# Editing a minibinder against Spx

The starting design is a 72-residue helical minibinder that sits against the regulatory protein Spx from Pseudomonadota. All structures and binding outcomes here are computed, not measured.

Target sequence: MMTLFGIKNCDTCRKARKALEGQGQPFQFHDLREDGLSAPLLEDILERVPVLTLLNKRSTTWRQLPDEDKADIDGDKARRLMMANPTLIKRPLLDTGDDILVGFRDGDYDNL

Starting binder: GPLEEVEPEQREMYRRLAAALRAGDERAFVNAALDHQASEEVVERAIRLFSGRVDSPFNRAILRRHRAELAR

At the end of binder helix 2, Asp35, His36 and the adjoining loop residue Gln37 meet target Asn9, Asp11, Thr12, Thr60 and Arg91. Binder helix 1 rests on target Arg14, and the binder's C-terminal end reaches target Arg58 and Arg63. Each round edits the reference, meaning the best binder so far.

## Round 1: A71W

Q: Binder Ala71, in helix 4, grazes target Arg58. Does A71W enhance predicted affinity?

A: No, it is comparable, and the reference stays. Tryptophan also only grazes Arg58, so its ring seems to add little.

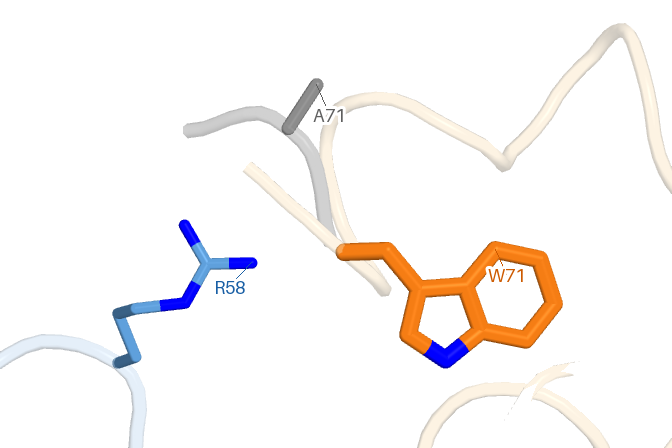
A71W beside target Arg58, with the old binder laid onto the new pose: old side chain gray, new orange, target blue. In every panel, a dashed line is a polar contact in that particular model; the text follows the consensus of the predictions, so the two can differ.

## Round 2: D35L

Q: Binder Asp35, in helix 2, hydrogen-bonds to target Thr60 and, through its backbone, Arg91. Would I regret ordering D35L?

A: Probably; predicted binding gets far worse, and the edit is dropped. The variant cannot be placed reliably, perhaps because leucine's side chain cannot hydrogen-bond to Thr60.

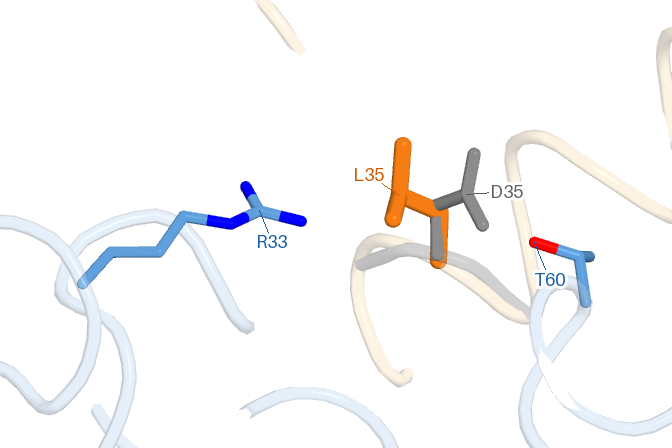
D35L laid onto the earlier pose, with target Arg33 and Thr60.

## Round 3: E9V, Q37L, R65L

Q: Binder Glu9, in helix 1, rests on target Arg14. Loop residue Gln37 hydrogen-bonds to target Thr12 and the Arg91 backbone, while binder Arg65, in helix 4, has no steady contact. Does predicted binding survive E9V, Q37L and R65L intact?

A: No, it weakens, and the reference stays. Val9 lies against target Asn9 and Arg14, and Leu65 remains unengaged. Leu37 nestles against target Cys10, Thr12 and Arg91 but loses glutamine's side-chain hydrogen bonds, one possible cause.

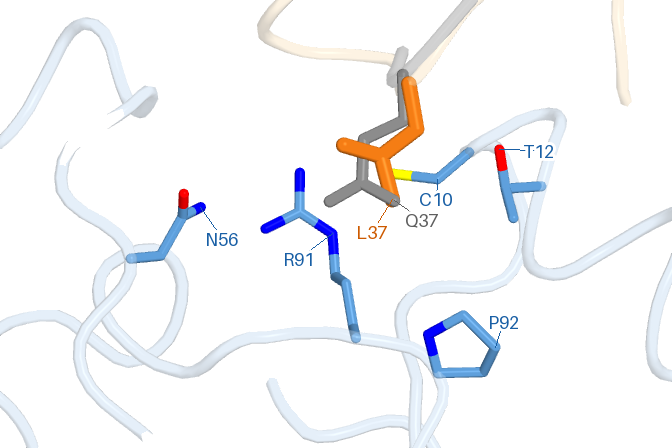
Q37L among target Cys10, Thr12 and Arg91.

## Round 4: H36T, S39D, R72Y

Q: Binder His36, ending helix 2, hydrogen-bonds to the backbones of target Asn9 and Asp11. Binder loop residues Ser39 and Arg72 bond to target Lys15 and Arg58, respectively. Do H36T, S39D and R72Y enhance predicted affinity?

A: No, it is comparable, and none is kept. Thr36 retains only the Asp11 bond, Asp39 forms a salt bridge with Lys15, and Tyr72 merely brushes Arg58. Gains and losses may cancel.

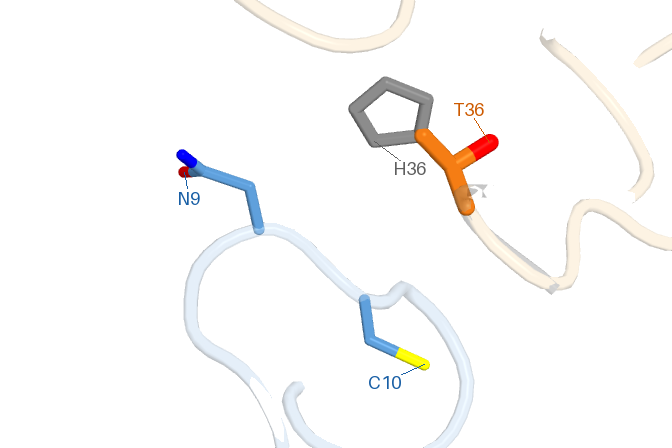
H36T beside target Asn9 and Cys10.

## Round 5: R16E

Q: Binder Arg16, in helix 1, makes no lasting target contact. Would I regret ordering R16E?

A: No, it improves predicted binding and joins the reference. Glu16 has no steady contact here either, though binder Asn31 gains a hydrogen bond to target Arg63. The charge reversal plausibly suits a site rich in arginine and lysine.

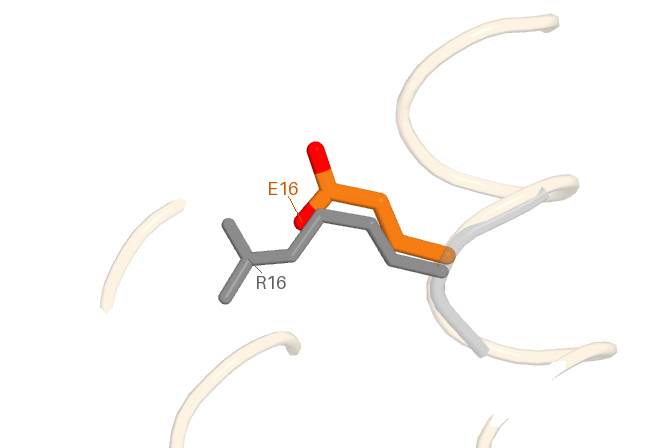
R16E, with no target residue near enough to draw.

## Round 6: Q37F, S39M, V42A

Q: Binder Gln37 bonds to target Thr12 and Arg91, Ser39 now skims target Lys15, and Val42, in helix 3, skims target Asp11. Does predicted binding survive Q37F, S39M and V42A intact?

A: No, it weakens sharply, and all are discarded. No dependable bound structure emerges. Losing glutamine's hydrogen bonds may contribute, but the edits are not separated.

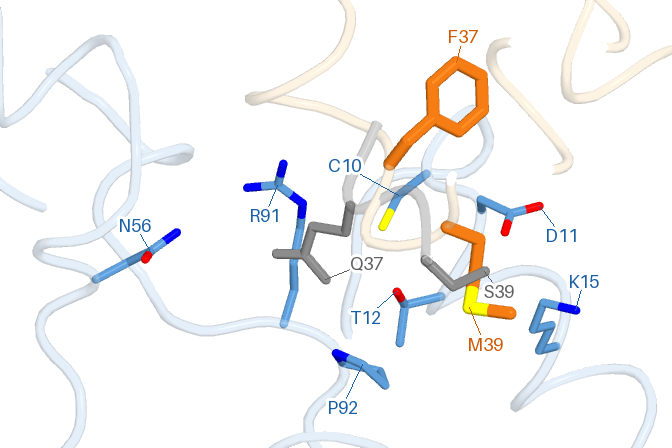
Q37F and S39M near target Thr12, Lys15 and Arg91.

## Round 7: S39H

Q: Binder Ser39 hardly reaches target Lys15. Does S39H enhance predicted affinity?

A: No, it is greatly diminished, and the reference stays. His39 hydrogen-bonds to target Asp11 and leans on Thr12 and Lys15, while binder Gln10 and Met13 lose contact with Asp11. Binder Gln37 also loses its side-chain bond to Thr12, so the new contacts may cost more valuable ones.

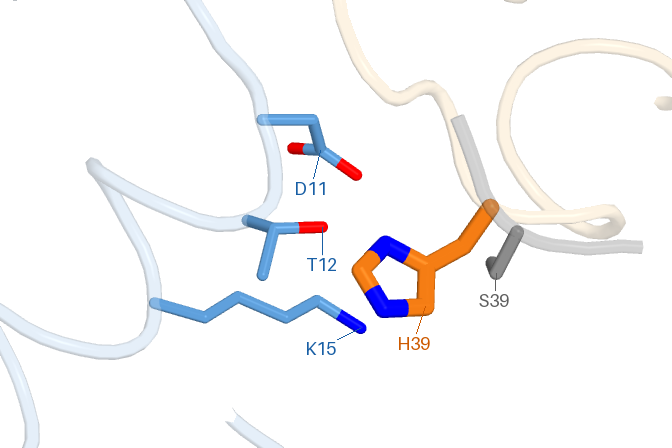
S39H with target Asp11, Thr12 and Lys15.

## Round 8: L34Y, H36I, S39N

Q: Binder Leu34, in helix 2, brushes target Arg58 and Arg63. His36 bonds to target Asn9 and Asp11, and Ser39 skims target Lys15. Would I regret ordering L34Y, H36I and S39N?

A: Probably; predicted binding gets far worse, and the set is dropped. The binder's placement is too uncertain for contacts to explain why.

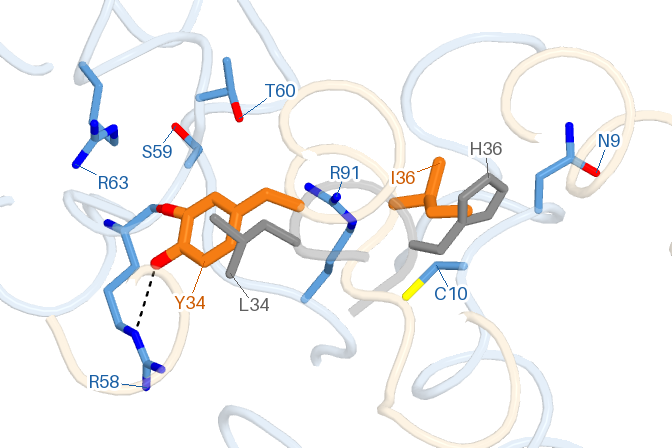
H36I and L34Y near target Asn9, Arg58 and Arg63.

## Round 9: H36M

Q: The ring of binder His36 hydrogen-bonds to the backbone of target Asn9. Does predicted binding survive H36M intact?

A: Yes, and it improves, so H36M is carried forward. Met36 lies against Asn9 and keeps the backbone bond to target Asp11. A flexible nonpolar chain may fit this surface better than the ring.

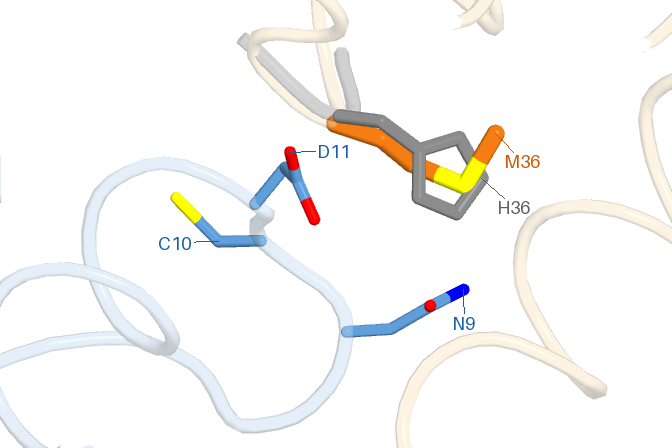
H36M with target Asn9, Cys10 and Asp11.

## Round 10: E9Q, E12Q, M36W

Q: Binder Glu9 touches target Arg14 and forms a salt bridge with Lys18. Binder Glu12, in helix 1, and Met36 touch target Asn9. Do E9Q, E12Q and M36W enhance predicted affinity?

A: No, it is greatly diminished, and none is kept. Trp36 retains methionine's contacts, but Gln9 loses the salt bridge and Gln12 disengages. Lost negative charge, added bulk or both could be responsible.

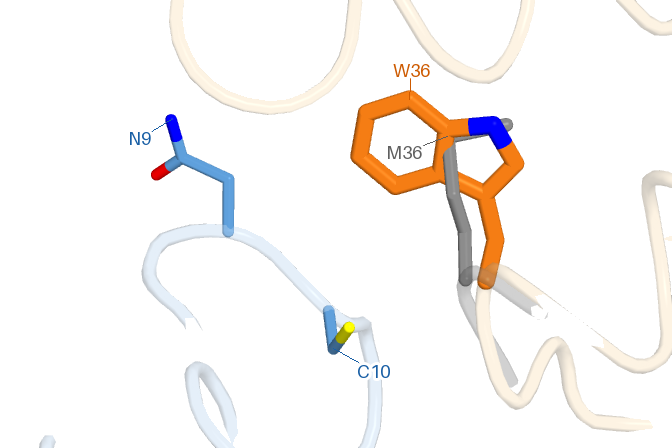
M36W beside target Asn9 and Cys10.

## Round 11: Q37L

Q: Binder Gln37 touches target Cys10 and hydrogen-bonds to Thr12 and the Arg91 backbone. Would I regret ordering Q37L alone?

A: Probably; predicted binding gets far worse, so glutamine stays. Leucine fills the same spot and bonds to Thr12 through its backbone, but that apparently cannot replace the amide's hydrogen bonds.

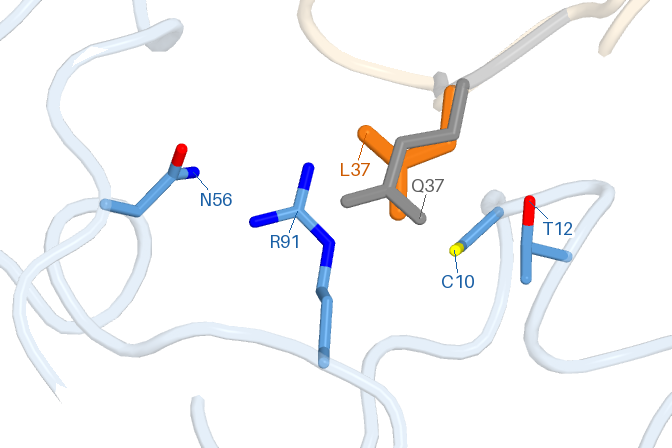
Q37L with target Cys10, Thr12 and Arg91.

## Round 12: R27V, S39H, I47F

Q: Binder Arg27 (helix 2) and Ile47 (helix 3) lack steady target contacts, and Ser39 skims target Lys15. Does predicted binding survive R27V, S39H and I47F intact?

A: Yes, and it improves; all three enter the reference. His39 engages target Asp11, Thr12 and Lys15, and this time binder Gln37 keeps its side-chain bond to Thr12. Val27 and Phe47 remain unengaged, but might help by removing positive charge or adjusting the fold.

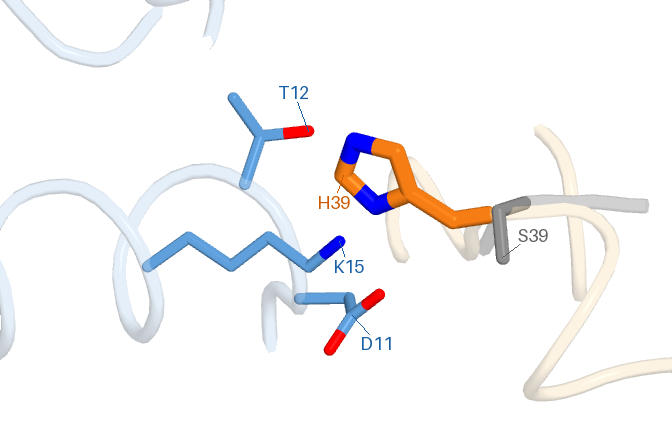
S39H beside target Asp11, Thr12 and Lys15.

## Round 13: V42A

Q: Binder Val42 only brushes target Asp11. Does V42A enhance predicted affinity?

A: No, it is greatly diminished, and valine stays. Alanine still brushes Asp11, but binder Glu9 loses target Arg14 and Lys18, and binder Met13 loses its bond to target Asn9. Valine may help position helix 1.

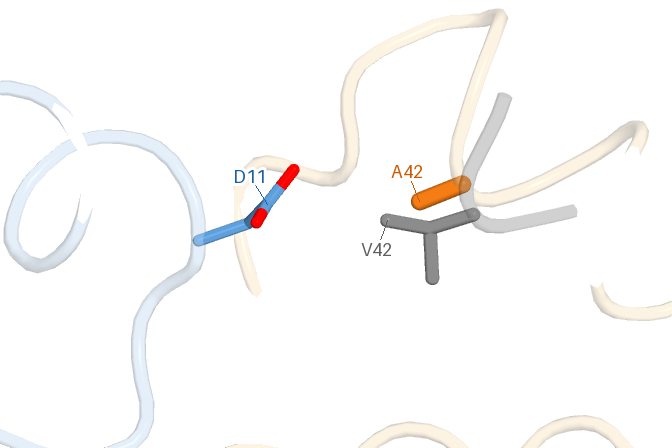
V42A beside target Asp11.

## Round 14: H39S

Q: Binder His39 bonds to target Asp11 and rests on Thr12 and Lys15. Would I regret ordering H39S?

A: Not really; predicted binding is about unchanged, and the reference keeps histidine. Serine only skims Lys15, and binder Glu41 loses both its salt bridge there and its unfavorable approach to Asp11. The round 12 gain therefore probably comes from R27V, I47F or both.

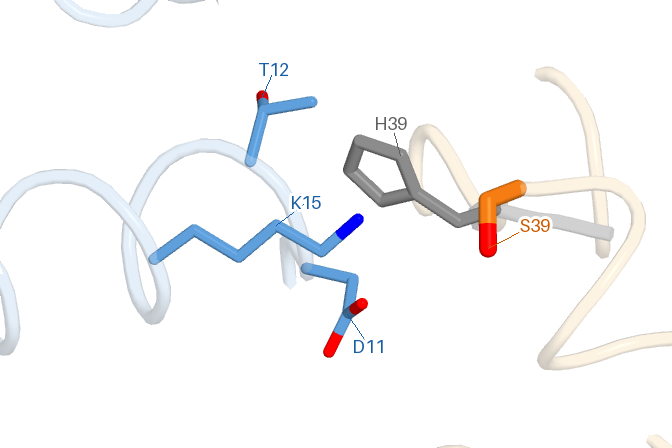
H39S with target Asp11, Thr12 and Lys15.

## Round 15: E9V, Q37I, A38S

Q: Binder Glu9 meets target Arg14 and Lys18, Gln37 bonds to target Thr12 and Arg91, and its loop neighbor Ala38 grazes target Asp11. Does predicted binding survive E9V, Q37I and A38S intact?

A: No, it weakens severely, and the reference stays. The variant finds no convincing placement. Losing the Gln37 amide is a likely contributor, given round 11.

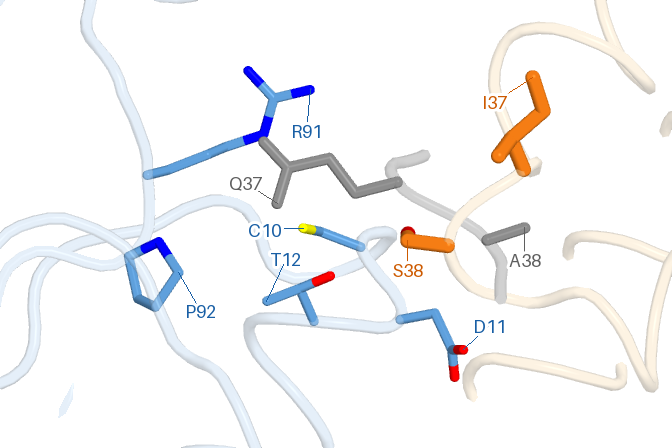
Q37I and A38S laid onto the earlier pose, near target Asp11, Thr12 and Arg91.

## Round 16: E9D

Q: Binder Glu9 rests on target Arg14 and pairs with Lys18. Does E9D enhance predicted affinity?

A: No, it is comparable, and glutamate stays. Asp9 forms salt bridges with both residues, suggesting that charge matters more here than length.

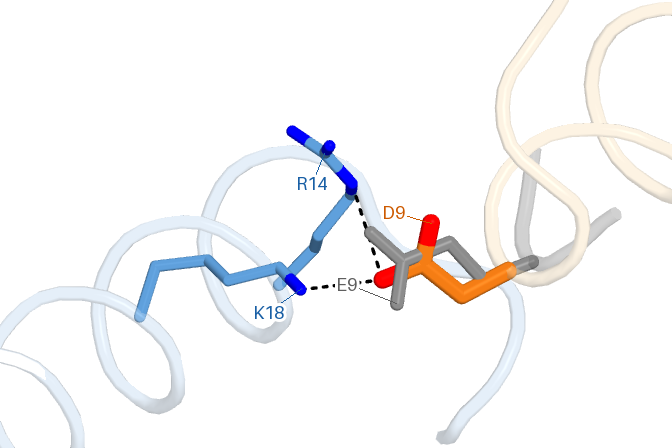
E9D with target Arg14 and Lys18.

## Round 17: D35Q

Q: Binder Asp35 hydrogen-bonds to both the side chain and backbone of target Thr60. Would I regret ordering D35Q?

A: Probably; predicted binding gets far worse, and the edit is dropped. Gln35 keeps the backbone bond and reaches target Thr61, but loses the Thr60 side chain. Together with D35L, this suggests a need for a short, acidic residue.

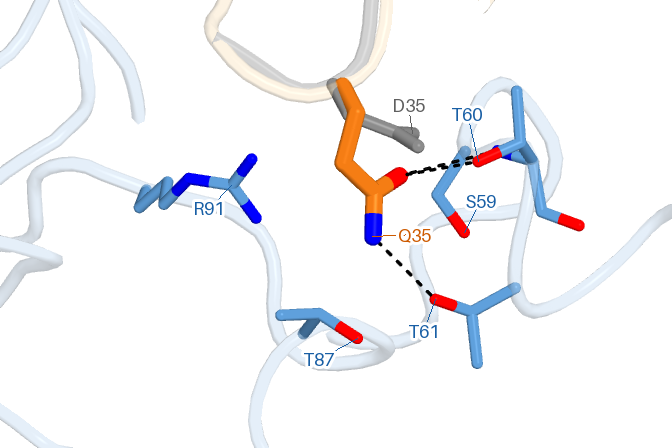
D35Q near target Thr60, Thr61 and Arg91.

## Round 18: A38S

Q: Binder Ala38 lightly touches target Asp11. Does predicted binding survive A38S intact?

A: No, it weakens greatly, and alanine stays. Serine touches just as lightly, but binder His39 loses its backbone bond to Asp11. Since round 14 tolerates that loss, the contacts leave this result unexplained.

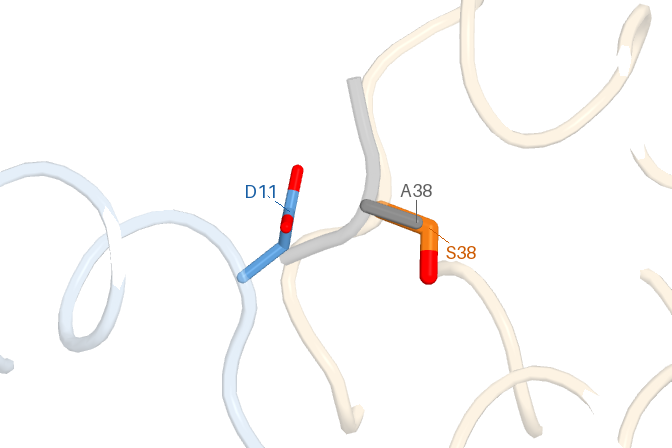
A38S beside target Asp11.

## Round 19: E12K

Q: Binder Glu12 lies against target Asn9. Does E12K enhance predicted affinity?

A: No, it is greatly diminished, and the edit is dropped. Lysine makes the same contact, so the cause may be longer-range repulsion from the positively charged site.

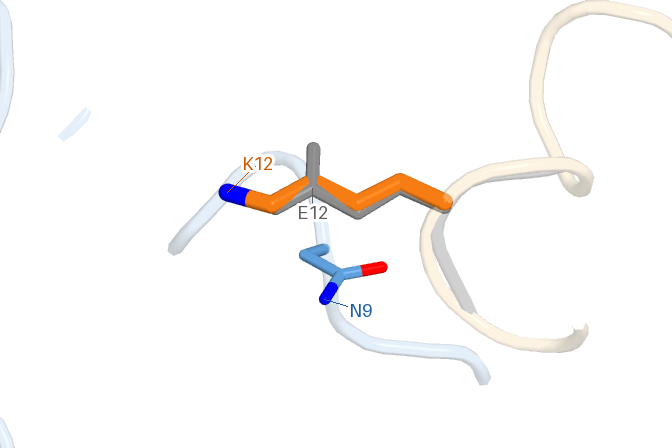
E12K beside target Asn9.

## What Spx wants from a binder

The best design comes from round 12 and carries R16E, R27V, H36M, S39H and I47F. Its predicted binding is far better than the starting design's, with a confidently modelled interface in which binder Glu16 now hydrogen-bonds to target Asn9.

Final binder: GPLEEVEPEQREMYRELAAALRAGDEVAFVNAALDMQAHEEVVERAFRLFSGRVDSPFNRAILRRHRAELAR

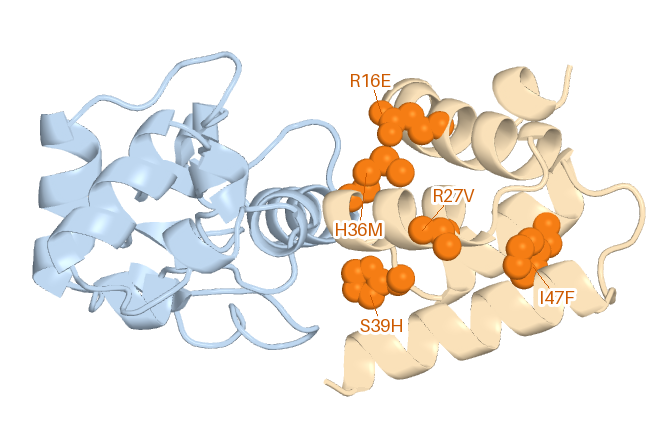
The final complex, target pale blue and binder pale orange, with side chains that differ from the start as orange spheres.

The predictions favor an interface centered on binder positions 35 to 37: aspartate to bond with target Thr60, flexible methionine against target Asn9, and glutamine to link target Thr12 and the Arg91 backbone. They also favor acidic residues at binder positions 9, 12 and 16, which complement the site's positive charge. Position 39 accepts serine or, depending on the surrounding sequence, histidine.

The predictions argue against replacing binder Asp35, making position 37 hydrophobic or adding positive charge to helix 1. They also favor leaving binder Ala38 and Val42 alone, since even small edits there are costly despite their slight contact with the target.